# Changing a minibinder against an archaeal protein adenylyltransferase

The target is a protein adenylyltransferase from Archaea, possibly a single domain of it.

Target sequence: MKNLEKVEKILKKHKNYLRNKFYIEKIGVFGSYSKGTQKSKSDIDIFVEFYHPIGWKFFTLKEFLENILRMKVDLATKNSLRPQMKEDVLKDVIYV

Starting binder sequence: MVKLLKIIKDDKNNKLIATVDKDGKEFELIFQKENGKYNFVFAKQKLGSGISAKDLRKGAEIALKEQ

Predicted structure:
């Protein structure tokens, strides 16, 4: 099981690629991994903001993140969050 | 298996919203209409659902086929 520090290191290593290939402006971790309450089978919650829409590359991004982290990834954007969760998630995101 | 539950067309905003199920977990797929074609924009899903990229893509493909 990876912890937040290991996840951040991997994401940081690929940050330029993520920016150039997937137009990522901001990327961070939230949910159980940001709070340290994750279990061995927990998916990792990753928040992204793009500087323009990526369309079908959204699925490619999710696959890429799952491959480099070797974990299932719940990929969230500002528009994908339900309103009652948005403020709580945005407060908890640890940006890389 | 990935199953399409419903499609809502929002013609005023040129959007299509598809609700899809995988093993009891629902997710929504949002498309924007541009030049007569719907293009995928993003997916909404319950946090912690663990739906794979492959299943999300399959849902989007089914929705475009059925619309």
């Amino acid at each position: 099981m990876k912890n937040l520090e290991k996840v951040e290191k991997i994401l940081k290593k690929h940050k330029n690629y993520l920016r150039n290939k997937f137009y990522i402006e901001k990327i961070g971790v939230f949910g159980s991994y940001s709070k340290g309450t994750q279990k061995s089978k927990s998916d990792i919650d990753i928040f992204v903001e793009f500087y323009h829409p990526i369309g079908w590359k959204f699925f490619t991004l999710k696959e890429f993140l799952e491959n480099i982290l070797r974990m299932k990834v719940d990929l969230a954007t500002k528009n994908s969050l339900r309103p009652q969760m948005k403020e709580d998630v945005l407060k908890d995101v640890i940006y890389v | 298996m990935v199953k399409l539950l419903k499609i809502i067309k929002d013609d005023k905003n040129n959007k299509l919203i598809a609700t899809v199920d995988k093993d009891g977990k629902e997710f929504e797929l949002i498309f924007q209409k541009e030049n007569g074609k719907y293009n995928f924009v993003f997916a909404k899903q319950k946090l912690g659902s663990g739906i794979s990229a492959k299943d999300l893509r399959k849902g989007a493909e089914i929705a475009l086929k059925e619309q």

Every structure and binding outcome here is a computer prediction, not a measurement.

Step 1. Owing to L56→V, the complex is predicted to weaken. In the starting binder, helix residue L56 rests against the target's F59 and K62. With valine, the binder cannot be placed reliably, perhaps because the shorter side chain falls short of that surface. Leucine stays.

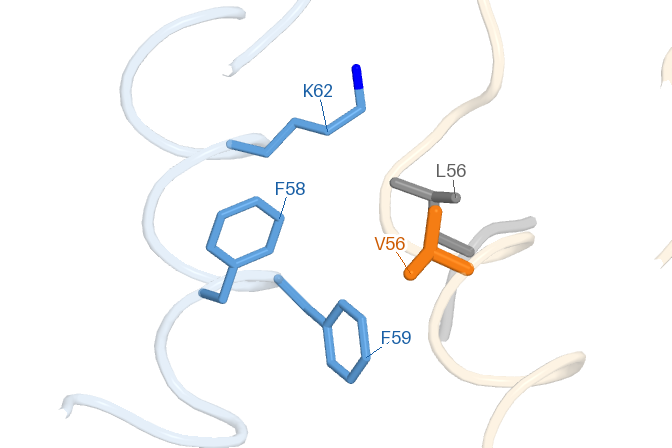
L56→V near the target's F58, F59 and K62, with the old side chain gray, the new one orange and target residues blue. Dashes in these pictures mark polar contacts in a single prediction; only those that persist from model to model count as bonds in the text.

Step 2. When F40→Y and L47→N are applied, contact with the target should weaken. Strand residue F40 lies against the target's W56, F58 and F59, while loop residue L47 meets its F30 and M85. Both changes put polar groups into greasy surroundings, but the variant's placement is uncertain and neither can be singled out. Both are dropped.

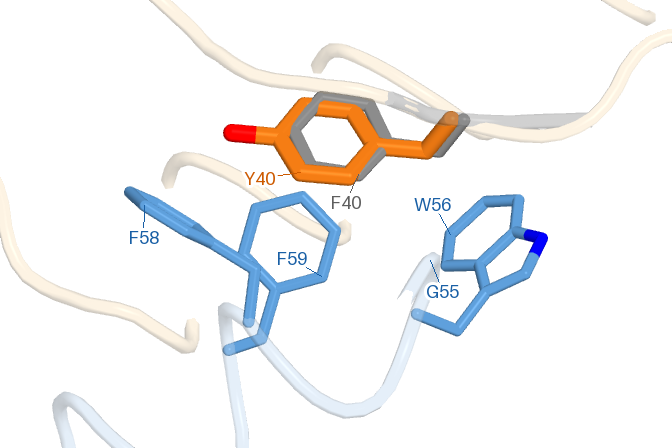
F40→Y, with the variant overlaid on the earlier design's pose, near the target's G55, W56, F58 and F59.

Step 3. Next comes A53→T, and the resulting binder is predicted to hold about as tightly as the best design so far. Alanine at this helix position touches the target's K62 and E63. Threonine also reaches F59 and hydrogen bonds to K62 and E66. The extra contacts bring no clear benefit, so alanine remains.

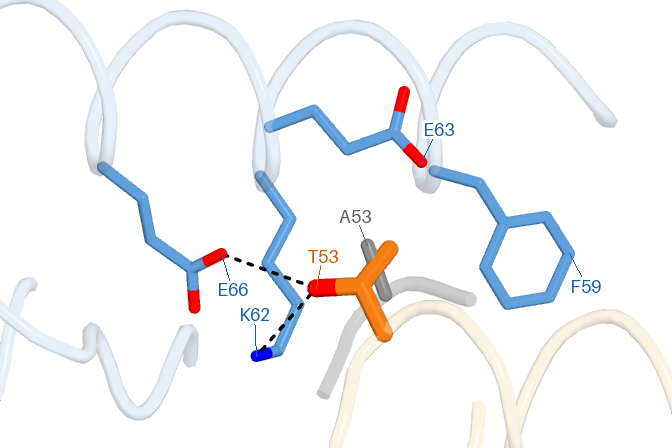
A53→T beside the target's F59, K62, E63 and E66.

Step 4. The F40→Y, I51→M, A60→T variant loses predicted affinity. Before the changes, the binder's F40 and helix residue A60 both lie on the target's W56 and F59, and the backbone of loop residue I51 hydrogen bonds to its K62. Afterwards there is no dependable binding arrangement. Tyrosine at 40 is suspect, being shared with step 2, but is not tested alone. Nothing is kept.

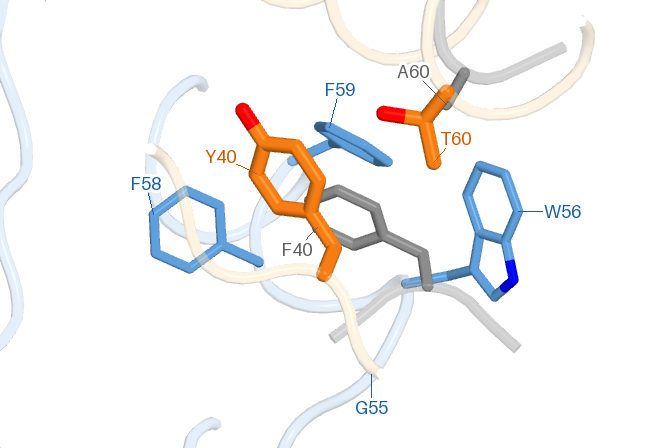
F40→Y and A60→T near the target's G55, W56, F58 and F59.

Step 5. Owing to K44→V and Q45→Y, the modelled complex strengthens. Valine, well suited to a strand, preserves lysine's contact with the target's S80. In the adjoining loop, glutamine only grazed the target's K62, D74 and L75, whereas tyrosine hydrogen bonds to the L75 backbone. The binder's R57 also reaches the target's W56. The new bond may help, though the changes come as a pair, and both are carried forward.

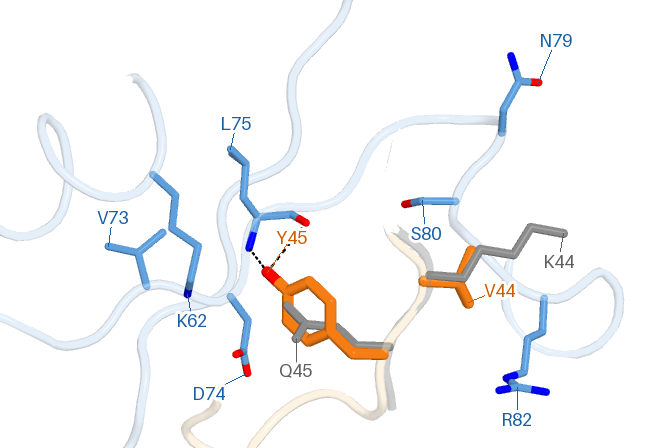
Q45→Y and K44→V among the target's K62, D74, L75, N79 and S80.

Step 6. When A53→T is applied to this newer design, binding should strengthen. Threonine again adds contact with the target's F59 and a hydrogen bond to K62, while the binder loses the bond from I51 to K62 and the contact from R57 to W56. A methyl and a hydroxyl suit this partly greasy, partly charged patch, but the contacts do not explain why the result differs from step 3. T53 is kept.

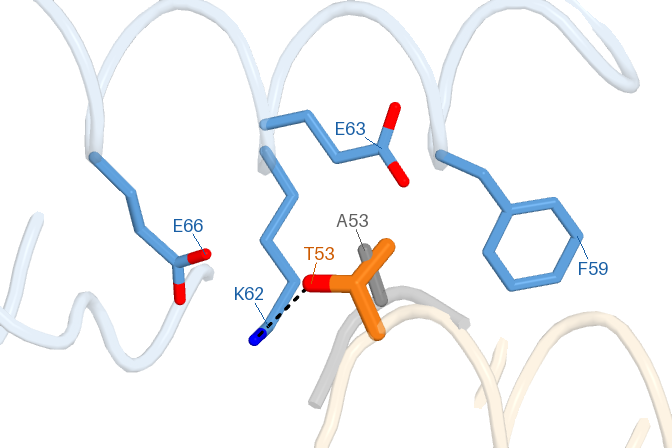
A53→T in the newer design, beside the target's F59, K62, E63 and E66.

Step 7. Now A43→I and L64→Q are evaluated, and the resulting binder is predicted to be much tighter than the best design so far. Strand residue A43 hardly reached the target's F58 and S80. Isoleucine settles against F58 and F59, plausibly filling a hydrophobic gap, while helix residue Q64 touches the target's W56 as leucine did. The target's F58 also trades the binder's F40 for Y45, and F40 meets the target's G55. Both changes are kept.

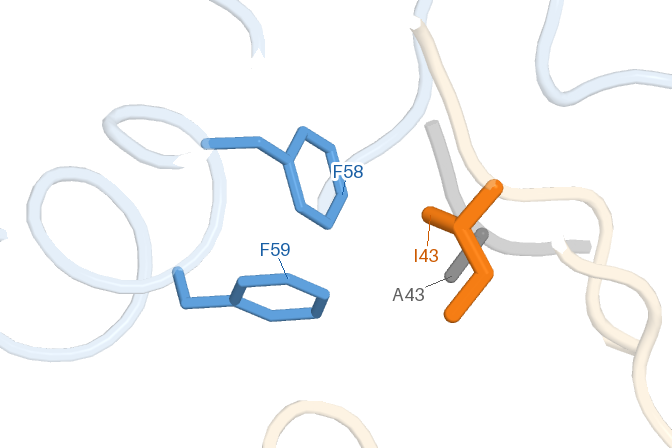
A43→I next to the target's F58 and F59.

Step 8. The V20→A, K46→P, Q64→L variant gains predicted affinity. Binder positions 20, in a strand, and 46, in a loop, make no lasting target contact before or after, and the restored L64 only brushes the target's W56. The contacts do not account for the gain, although proline may stiffen the loop between the binder's Y45 and L47. All three changes go forward.

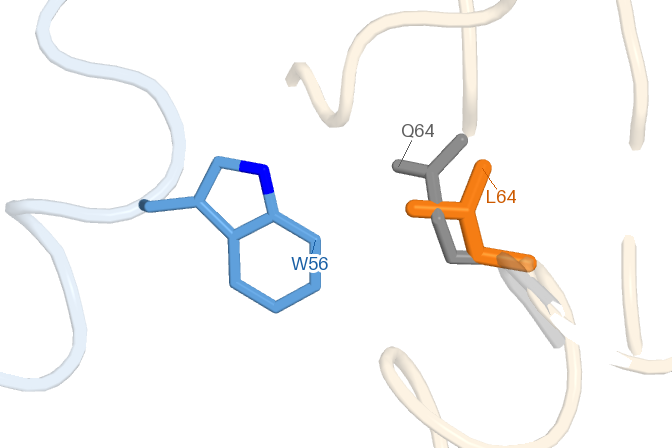
Q64→L near the target's W56.

Step 9. With F42→H, the complex is expected to stay about as stable as before. Either ring at this strand position leans on the target's N79, a polar neighbour that seems to accept histidine as readily as phenylalanine. F42 stays.

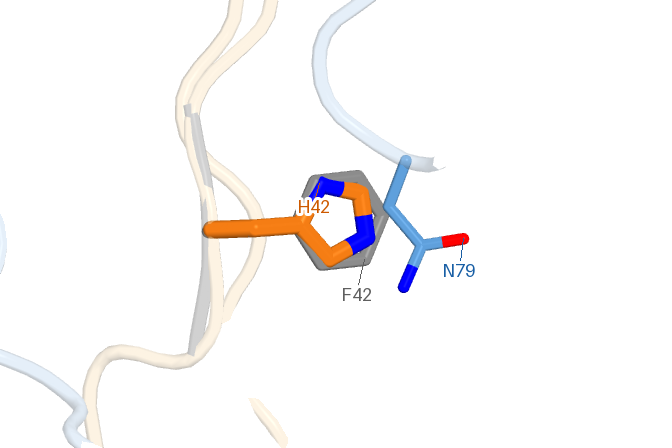
F42→H beside the target's N79.

Step 10. When A60→L is applied, contact with the target should weaken sharply. Alanine tucks against the target's W56 and F59. Leucine touches only F59, and the binder's neighbouring E61 loses W56 too. There is probably too little room here for a larger side chain, even a hydrophobic one, so alanine stays.

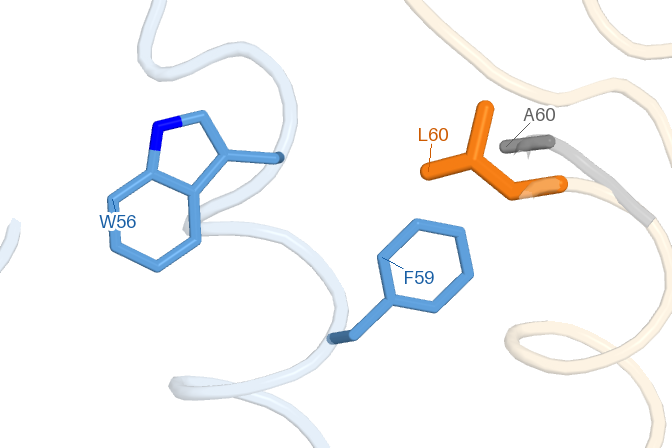
A60→L by the target's W56 and F59.

Step 11. The changes under evaluation are V44→A and Y45→Q, and the resulting binder is predicted to be much looser than the best design so far. Alanine scarcely reaches the target's S80, where valine sat snugly. Glutamine gives up tyrosine's contact with the target's F58 and its bond to the L75 backbone, merely skimming D74. Either loss could matter, and neither change is kept.

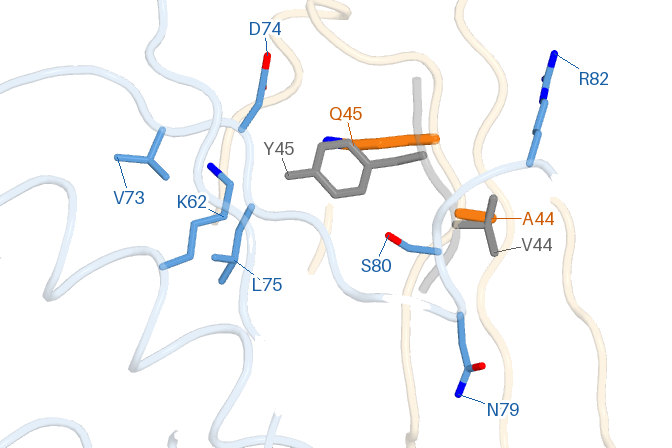
Y45→Q and V44→A among the target's K62, D74, L75, N79 and S80.

Step 12. The F42→Q, L64→I variant loses predicted affinity. Glutamine keeps the contact with the target's N79 and adds a hydrogen bond to its backbone, while isoleucine sits more fully on the target's W56. However, the binder's Y45 comes away from the target's F58, which may outweigh those additions. Both changes are set aside.

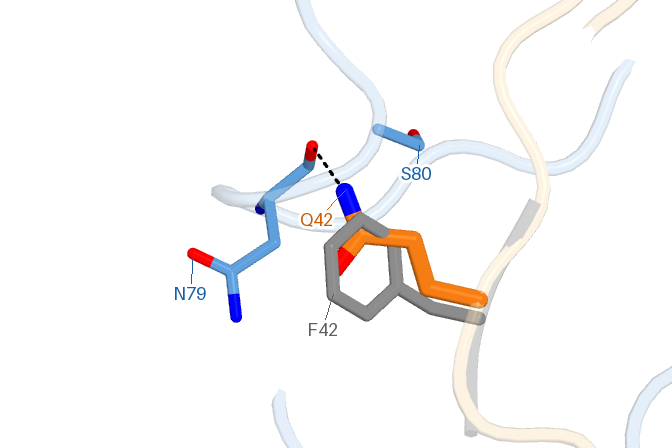
F42→Q near the target's N79 and S80.

Step 13. Owing to L47→K, the modelled complex weakens greatly. By now leucine lies against the target's F30 and D74. Lysine keeps both contacts and forms a salt bridge with the target's D45, but the binder's Y45 leaves F58 for K62 and D74. The salt bridge may not repay the cost of shielding a charge from water and disturbing the loop. L47 remains.

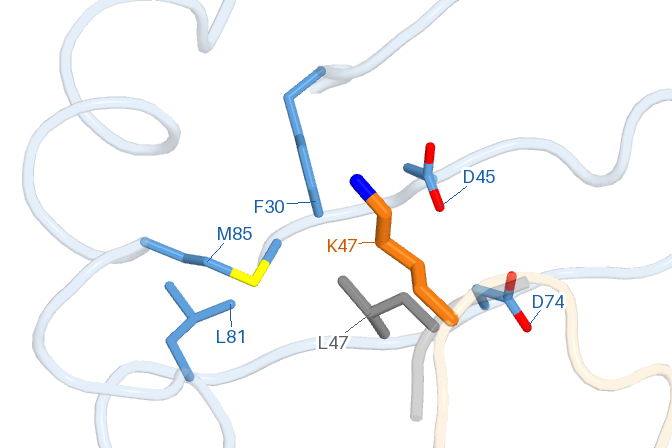
L47→K among the target's F30, D45, D74, L81 and M85.

Step 14. When F40→M and V44→I are applied, binding should become much weaker. Methionine retains the target's W56 and F59 but misses G55, and isoleucine meets the target's S80 as valine did. A flexible chain may cover the aromatic patch less well than a flat ring, though the second change could also contribute. Neither is adopted.

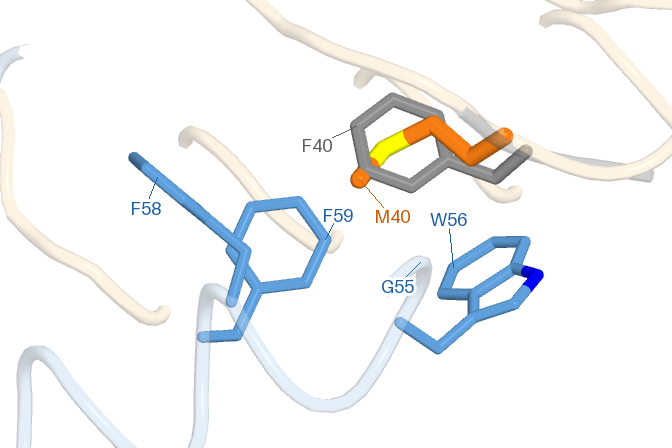
F40→M near the target's G55, W56, F58 and F59.

Step 15. It is I43→A that is evaluated next, and the resulting binder is predicted to be far looser than the best design so far. Alanine loses the target's F59 and only grazes F58 and S80, while the binder's F40 and Y45 return to their earlier contacts. This lone reversal suggests that isoleucine supplied much of the gain in step 7, both filling space and positioning its neighbours. I43 stays.

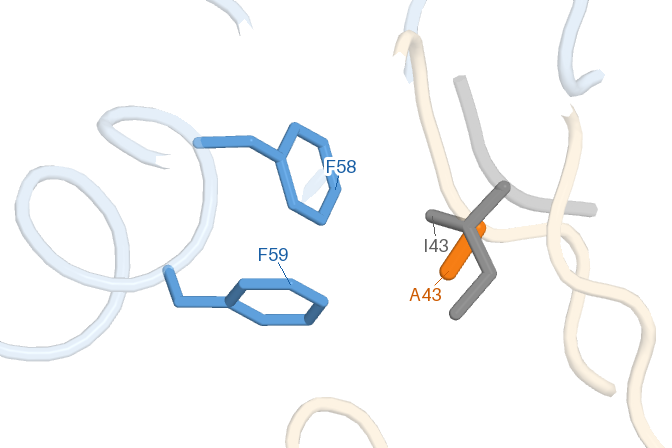
I43→A next to the target's F58 and F59.

Step 16. The Y45→T variant loses a great deal of predicted affinity. Threonine holds no steady contact, so the packing against the target's F58 and the bond to its L75 backbone disappear, and the binder's L47 slips off D74. A hydroxyl alone is apparently not enough without the long ring that carries it to the target. Tyrosine is retained.

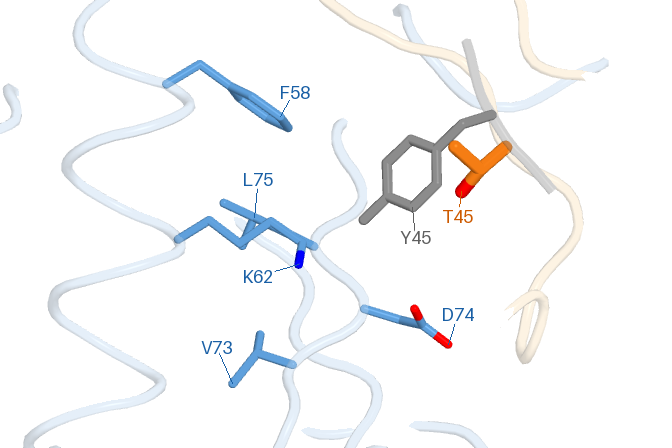
Y45→T near the target's F58, K62, V73, D74 and L75.

Step 17. Owing to F40→I, the complex is predicted to weaken considerably. Isoleucine touches the target's G55 and W56 but not F59, and the binder's Y45 shifts from F58 to D74. Being hydrophobic seems insufficient here, and the breadth of phenylalanine's ring probably matters. F40 stays.

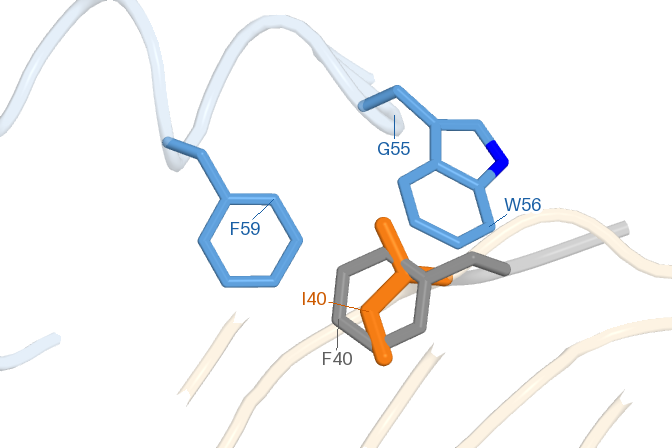
F40→I beside the target's G55, W56 and F59.

Step 18. When F40→L, G50→V and R57→Y are applied, contact with the target should weaken severely. The changes remove the ring on the target's G55, W56 and F59, enlarge a loop glycine whose backbone bonds to its K72, and replace a helix arginine that touches its F59 and forms a salt bridge with E63. No trustworthy placement emerges, so the loss cannot be apportioned. All three are discarded.

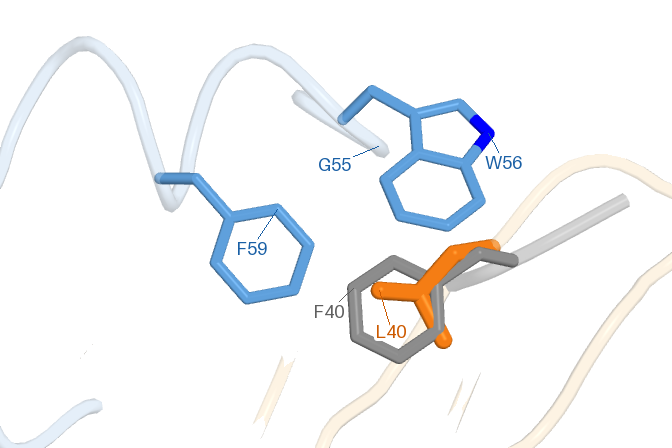
F40→L near the target's G55, W56 and F59.

Step 19. Here L5→I, V44→A and T53→A are evaluated, and the resulting binder is predicted to be looser than the best design so far. Strand position 5 has no steady target contact either way, and A44 still meets the target's S80. A53 loses threonine's contact with the target's F59 and its hydrogen bonds to K62 and E66. That is a plausible cause, consistent with step 6, though not isolated here. None is kept.

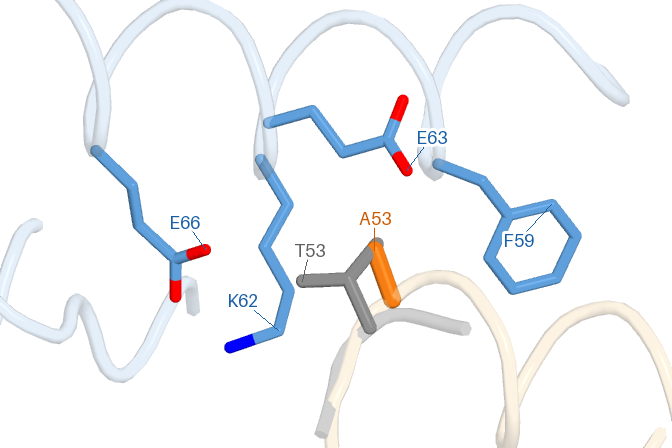
T53→A beside the target's F59, K62, E63 and E66.

The best design overall is the one from step 8, carrying V20→A, A43→I, K44→V, Q45→Y, K46→P and A53→T. Its interface is modelled with confidence, and it is predicted to bind far better than the starting binder.

Final binder sequence: MVKLLKIIKDDKNNKLIATADKDGKEFELIFQKENGKYNFVFIVYPLGSGISTKDLRKGAEIALKEQ

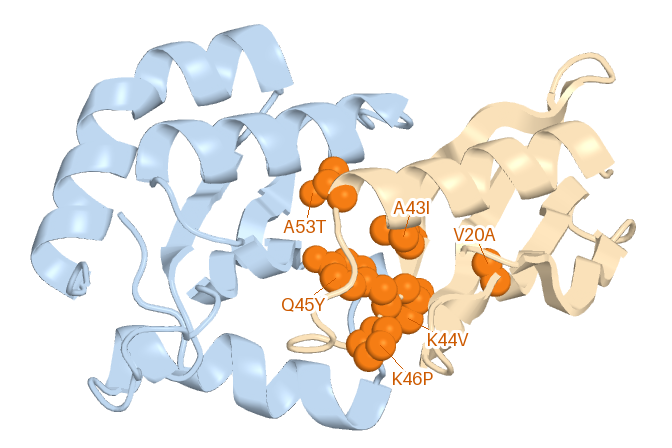
The whole final complex, with the target pale blue, the binder pale orange and side chains that differ from the start as orange spheres.

Against this target, the predictions favor a close hydrophobic fit over its aromatic W56, F58 and F59. On the binder, that means phenylalanine at 40, isoleucine at 43, leucine at 56 and a small alanine at 60. They also favor tyrosine at binder position 45, spanning the target's F58 and L75 backbone, and leucine at 47 against the target's F30.

Around that core, the binder's T53 offers a modest, context-dependent predicted benefit near the target's K62 and E66, and position 42 accepts phenylalanine or histidine. The favored design also has V44 on the target's S80, backbone bonds from G48 and G50 to the target's D74 and K72, and a salt bridge from R57 to the target's E63, though none of these is tested alone.

The predictions argue against shrinking binder positions 43, 45 or 56, enlarging 60, replacing the ring at 40 or putting lysine at 47. An added hydrogen bond or salt bridge is no guarantee of better predicted binding, especially when the packing around the target's F58 is disturbed.